An exposed tryptophan, just ahead of the two catalytic cysteines, is the landmark of this site on thioredoxin. The binder is a nanobody (VHH), numbered sequentially along its chain and not by an antibody scheme. All structures and binding outcomes here are computed, not measured.

Target sequence: MESAESFRETVASNDRVVVDYFADWCGPCEQQTPILEELAGTVDAPVLGVDTDEHNDLAAEAGVRSIPTVAVYHDGEEVERFVGVTGADEIRAALA

Starting nanobody: QVQLQESGGGLVQAGGSLRLSCAASGSTSNIYRMGWYRQAPGKEREFVATISRGGSANYADSVKGRFTISRDNAKNTVYLQMNSLKPEDTAVYYCAVRESTGGLFSYRFDYWGQGTQVTVSS

The two are predicted to dock like this:
Amino acid sequence: MESAESFRETVASNDRVVVDYFADWCGPCEQQTPILEELAGTVDAPVLGVDTDEHNDLAAEAGVRSIPTVAVYHDGEEVERFVGVTGADEIRAALA
Amino acid sequence: QVQLQESGGGLVQAGGSLRLSCAASGSTSNIYRMGWYRQAPGKEREFVATISRGGSANYADSVKGRFTISRDNAKNTVYLQMNSLKPEDTAVYYCAVRESTGGLFSYRFDYWGQGTQVTVSS
């Protein structure tokens, strides 16, 4: 995944996608990382990361106002959003 | 293409130490996050530790305080120093790398090594 366009195509073309919006200065975002690394190893859905400082366009398009934010997409449409550090079980439930 | 080669596994007594190494070769310019996972017989592969290009490290709770991950960016090599080893640390340890371009990435690791066996006897 190499560009904002490629990211948008991935979200649009998969049945289920998880997206994590983060930044390097965000302490709580570091707590989210190992949860997402575990999740990515156990689910079939793409689990993607977006650095909001490098891709403020994608963050703005998603309406992300605070980080970390985890958004869950079904068939290209956001169905659920979690603000703050979120456990793997909650994200798995949203993927169902 | 990235190829990964683990080394440093072996048999060690409980309480002992081992240092694992993993060298990445091939097209290494976009390697962002390197890490270690492990799989014990009959269990699912589990997270151990990861480290970013900038040195930011994360650890599984079961290894915090005992294991230290580090990397040498010039050699594209990641290390896992394992201290105070316990029999439950027995597993095949896999090296993994994740690529990133421009702050976009997948949390799935793109490349995996073949694994190195660590056996901790009591």

Each variant is built on the incumbent, the best design so far, and compared with it. Mutations are always in the binder.

The first variant pairs T101I with Y107K in CDR3. The starting design has no reliable pose, so the original residues have no assignable contacts. The variant is predicted to be a poorer binder than the incumbent. It cannot be placed reliably either, so contacts do not explain the loss.

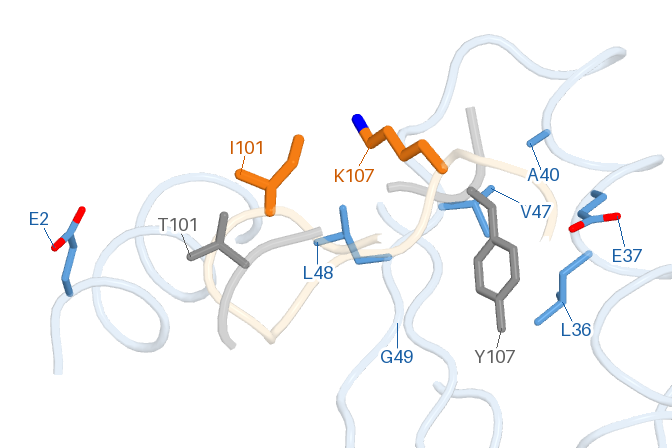
Y107K and T101I near target E2, L36, E37 and V47, with old side chains in gray, new ones in orange and target residues in blue. In every panel, a dashed line is a polar contact in that particular model; only those that persist from model to model count as bonds in the text.

T101P and Y107L change the same two unplaced residues. The predicted verdict is a loss, and the pose stays uncertain. Both variants so far remove the aromatic ring at 107, but both also replace T101, so the cause cannot be separated.

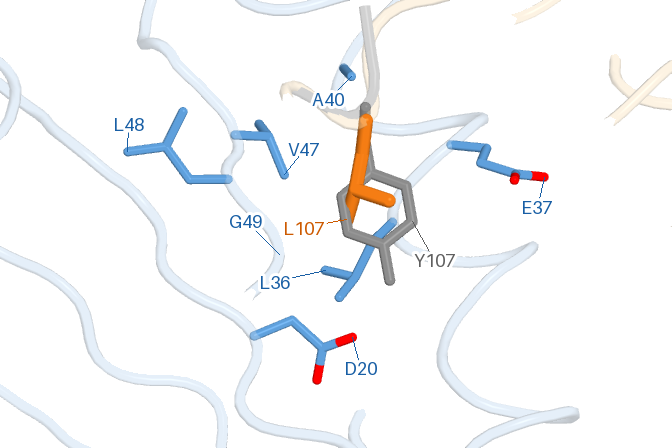
Y107L with target D20, L36, E37, V47 and L48.

F105I exchanges a CDR3 ring, whose partners are unknown, for a branched aliphatic side chain. Applied to this binder, it is predicted to be roughly neutral. No dependable pose emerges, and the starting design remains the incumbent.

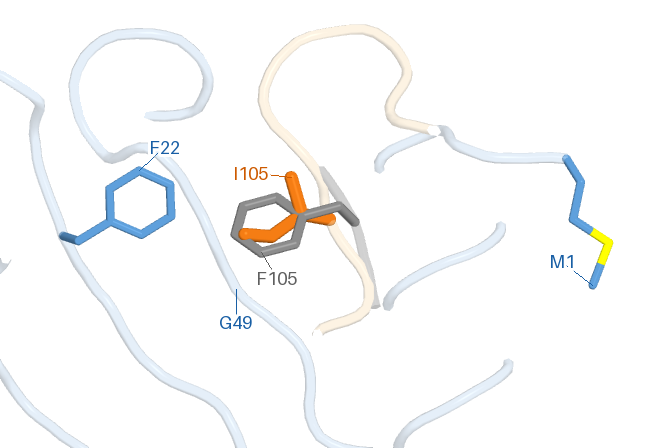
F105I with target M1, F22 and G49.

T50N in CDR2 comes with R98G and S106P in CDR3, again without known contacts. The modelled outcome is a less stable complex. The binder is still unplaced. Glycine loosens a backbone and proline restricts it, so an altered CDR3 shape is one possible cause.

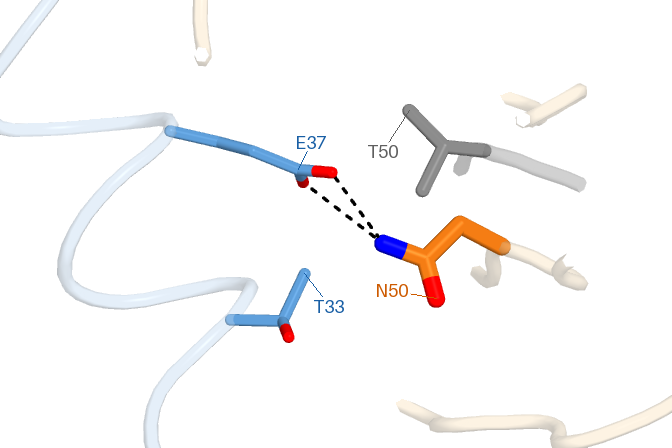
T50N with target T33 and E37.

S52N in CDR2 joins R108P and F109M in CDR3, replacing residues that also lack defined partners. This variant is predicted to bind better and becomes the incumbent. It has a well-defined pose, in which P108 grazes target E37 and A40, M109 brushes E37, and N52 has no consistent partner. Such light contacts hardly explain the gain. The proline may help shape CDR3, but no single mutation can take the credit.

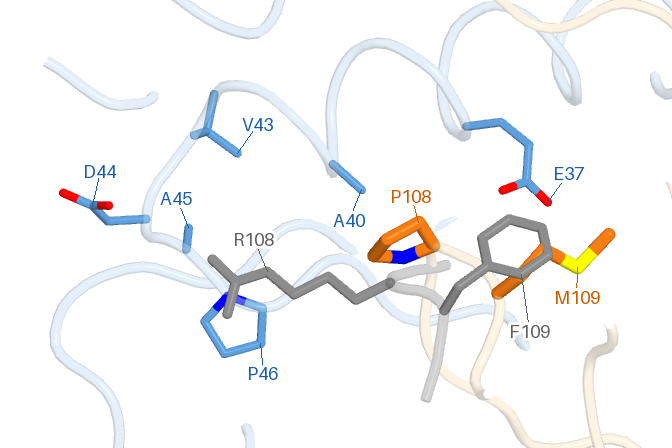
R108P and F109M with target E37, A40 and V43 through P46.

Y32F removes the hydroxyl from a CDR1 tyrosine that hydrogen bonds to target D24. The computed verdict is about neutral, and Y32 stays. F32 rests against target F22 and D24, which suggests that ring packing serves about as well here without the hydrogen bond.

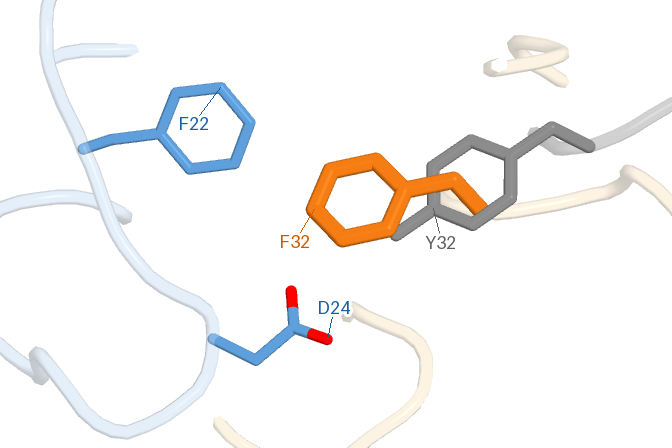
Y32F with target F22 and D24.

G102A and Y107N both alter CDR3. The G102 backbone hydrogen bonds to target H55. Y107 hydrogen bonds to target D20, lies against L36, E37, V47 and L48, and pairs its backbone with that of V47. Together the mutations are predicted to be strongly detrimental, and the pose becomes uncertain. Asparagine is probably too small and polar to replace the ring, although the added methyl at 102 may also disturb the loop.

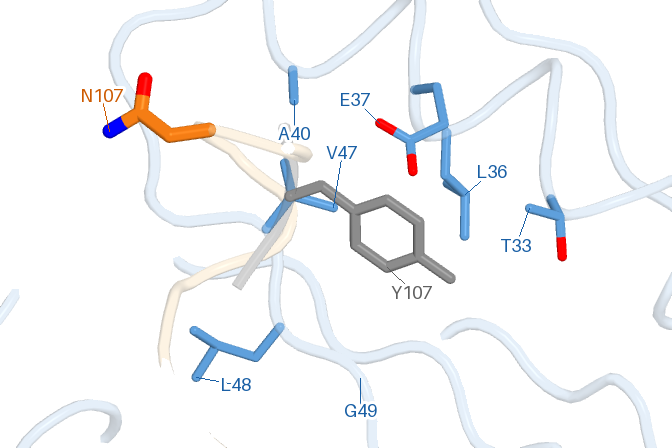
Y107N laid onto the earlier design's pose, with target T33, L36, E37, V47 and L48.

L104I reshapes a CDR3 leucine that contacts target M1, S3, F7, V50, H55 and L58. The expected outcome is a more stable complex, and I104 is carried forward. Isoleucine keeps those partners except V50, while binder framework residue F47 gains a backbone hydrogen bond to target Q31. Branching nearer the backbone may suit an extended loop, though the local contacts show no clear reason for the gain.

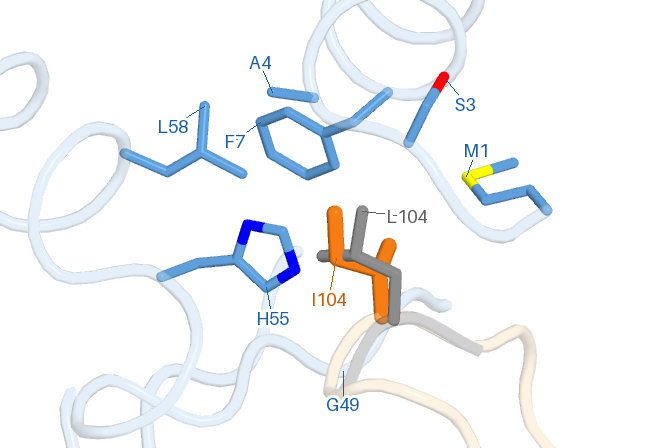
L104I with target M1, S3, F7, H55 and L58.

I104V, F105G and Y107L shrink three CDR3 side chains. I104 occupies the patch around target F7, F105 contacts target F22 and pairs backbones with G49, and Y107 reaches target D20, L36, E37, V47 and L48. The variant is predicted to be a far poorer binder than the incumbent. It has no settled pose, plausibly because so much nonpolar surface disappears at once.

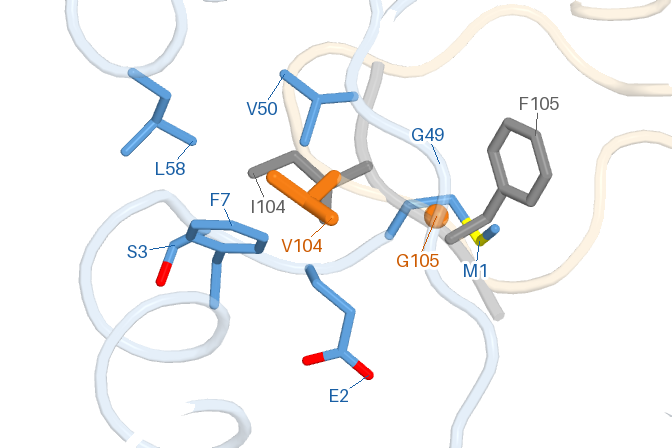
I104V and F105G with target S3, F7, G49, V50 and L58.

S56T adds a methyl group to a CDR2 serine with no lasting target contact. The predicted verdict is a gain, making this the incumbent. T56 hydrogen bonds to the backbone of target D24, and binder N58 now meets target E30, while the bond from binder F47 to target Q31 is lost. The more restricted threonine may hold its hydroxyl in a useful orientation.

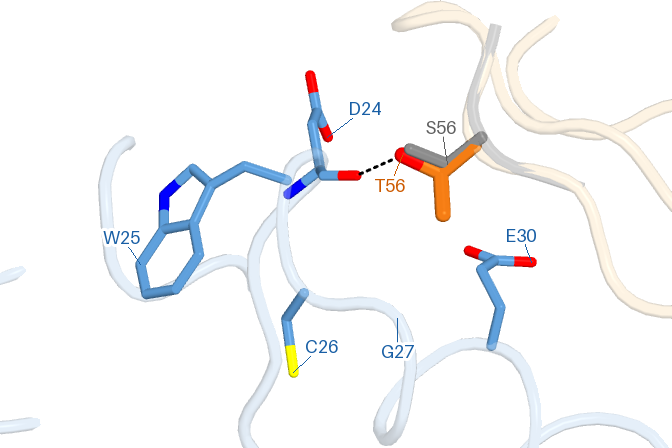
S56T with target D24, W25, C26 and E30, the old binder laid onto the new pose.

F105I returns, now with Y107W. F105 sits against target F22 and G49, while Y107 hydrogen bonds to target D20 and contacts T33, L36, E37, V47 and L48. Applied to this binder, the pair is predicted to be highly beneficial, and both are kept. I105 preserves the phenylalanine's contacts. W107 retains the packing and the backbone pairing with V47, rests against D20, and hydrogen bonds to the T33 backbone. Elsewhere, binder G102 gains a backbone hydrogen bond to target S3, and I104 trades target L58 for V50. The larger indole probably fills the space between helix and strand better. However, F105I was tested alone only in the unplaced starting design, so the credit belongs to the pair.

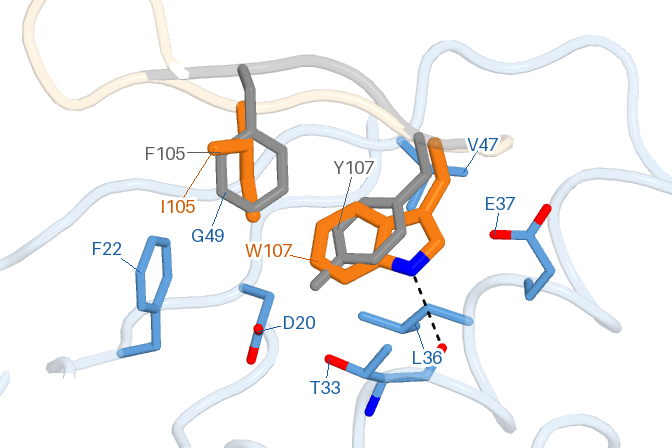
Y107W and F105I with target D20, F22, T33, L36, V47 and G49.

W107I alone replaces the indole lodged among target D20, T33, L36, E37, V47 and L48. The modelled outcome is a greatly destabilized complex, with no trustworthy pose. Hydrophobicity alone appears insufficient, since isoleucine offers neither a broad flat face nor a side-chain hydrogen bond donor. This fits the earlier losses in variants carrying lysine, leucine or asparagine here.

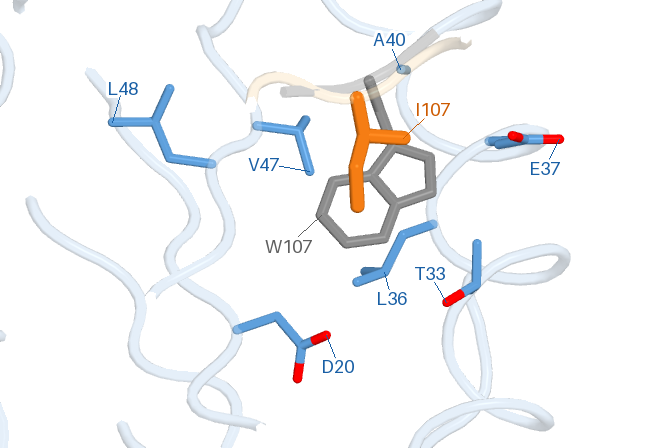
W107I with target D20, T33, L36, E37, V47 and L48.

N52Y, G103L and I104H span CDR2 and CDR3. In the incumbent, N52 hydrogen bonds to target E30 and the D24 backbone, G103 bonds through its backbone to target D51 and E54, and I104 touches target F7 and V50. The variant is expected to bind far more poorly, and it cannot be placed with confidence. Crowding at 52 or 103, or a polar ring on the nonpolar patch at 104, could each be responsible.

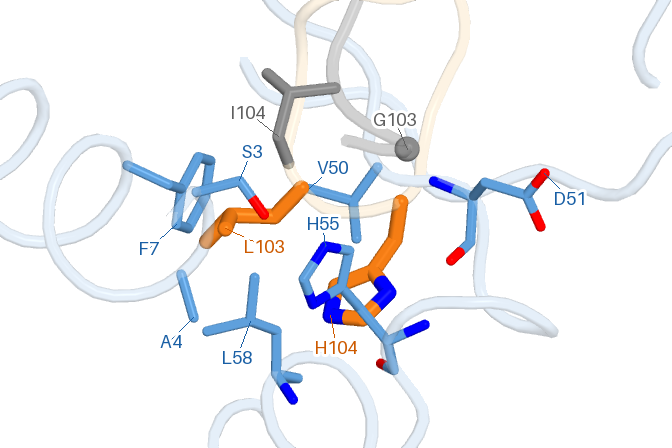
G103L and I104H laid onto the earlier design's pose, with target F7, V50, D51 and H55.

M109Y replaces a CDR3 methionine that lies against target E37 and hydrogen bonds to it through the backbone. The computed verdict is a large loss. Y109 still touches E37, but that bond is gone. So are the salt bridge from binder R53 to target E54 and the bonds from binder N58 and W107 to the target backbone at E30 and T33. The rigid ring may shift the binder enough to loosen distant contacts.

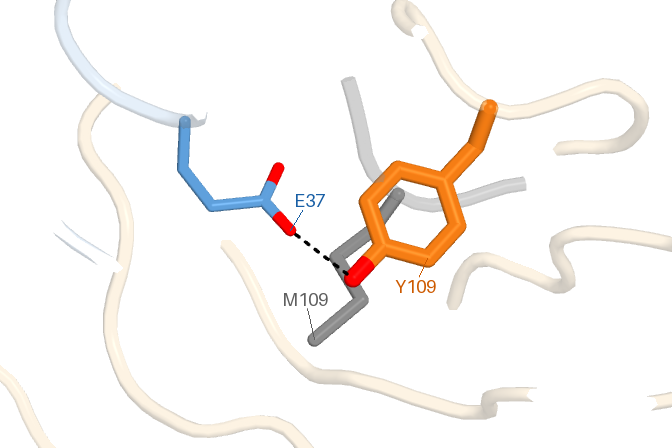
M109Y with target E37.

G54S and G102S give side chains to two glycines. G54 in CDR2 only skims target D24, while the G102 backbone bonds to target S3 and H55. The pair is predicted to be very detrimental to binding. S54 remains marginal, and S102 touches target E2 and keeps the H55 bond but loses S3. Binder N52 and T56 let go of target E30, although binder T50 gains a bond to it and W107 reaches target G49. Either glycine may permit a loop shape that serine disfavors.

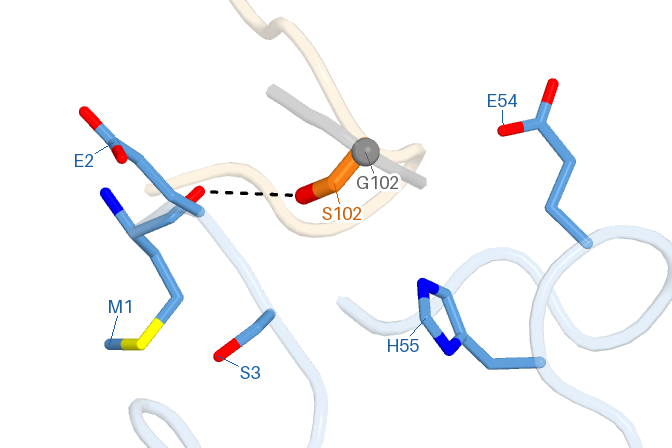
G102S with target E2, S3, E54 and H55.

Y32R and G54Y both face target D24. Y32 hydrogen bonds to it and also lies against target F22, whereas G54 makes only glancing contact. The predicted outcome is a much less stable complex. R32 keeps F22 and forms salt bridges with target D24 and D51, and Y54 leans on D24. However, binder R33 loses its bond to target T33, and T56 loses its hold on target D24 and E30. The new charge pairs apparently fail to repay that disruption, which either mutation could cause.

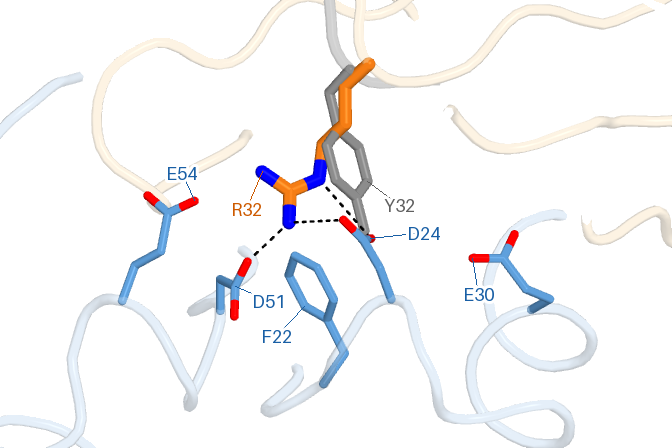
Y32R with target F22, D24, E30 and D51.

The best design overall carries S52N, S56T, L104I, F105I, Y107W, R108P and F109M. It is predicted to bind far better than the start, with a confidently modelled interface.

Final sequence: QVQLQESGGGLVQAGGSLRLSCAASGSTSNIYRMGWYRQAPGKEREFVATINRGGTANYADSVKGRFTISRDNAKNTVYLQMNSLKPEDTAVYYCAVRESTGGIISWPMDYWGQGTQVTVSS

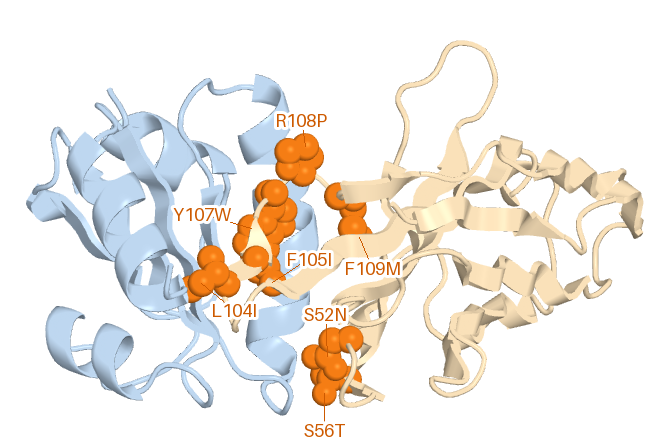
The final complex, with the target in pale blue, the binder in pale orange and side chains that differ from the start as orange spheres.

The predictions favor a CDR3 that runs along the target's strand, with binder G103, I105 and W107 pairing backbones with target D51, G49 and V47. Position 107 has the clearest preference, a large aromatic side chain that can donate a hydrogen bond, with tryptophan in the best design. Isoleucine is favored over leucine at 104, against target F7 and V50. Position 105 accepts phenylalanine or isoleucine beside target F22, and flexible methionine suits 109 much better than tyrosine.

Around this core, the modelled interface meets an acidic rim with polar groups. Binder Y32, N52, T56 and N58 engage the region of target D24 and E30, with threonine favored over serine at 56 and the hydroxyl at 32 dispensable. Binder R33, R53 and R98 form salt bridges with target E30, E54 and E37, respectively, though none is tested alone.

The predictions argue against removing the ring at 107. On the weaker evidence of combined mutations, they also disfavor trimming the hydrophobic stretch of CDR3 or replacing the glycines at 54, 102 and 103. Extra contacts, even salt bridges, are not expected to help when they displace the existing hydrogen bond network.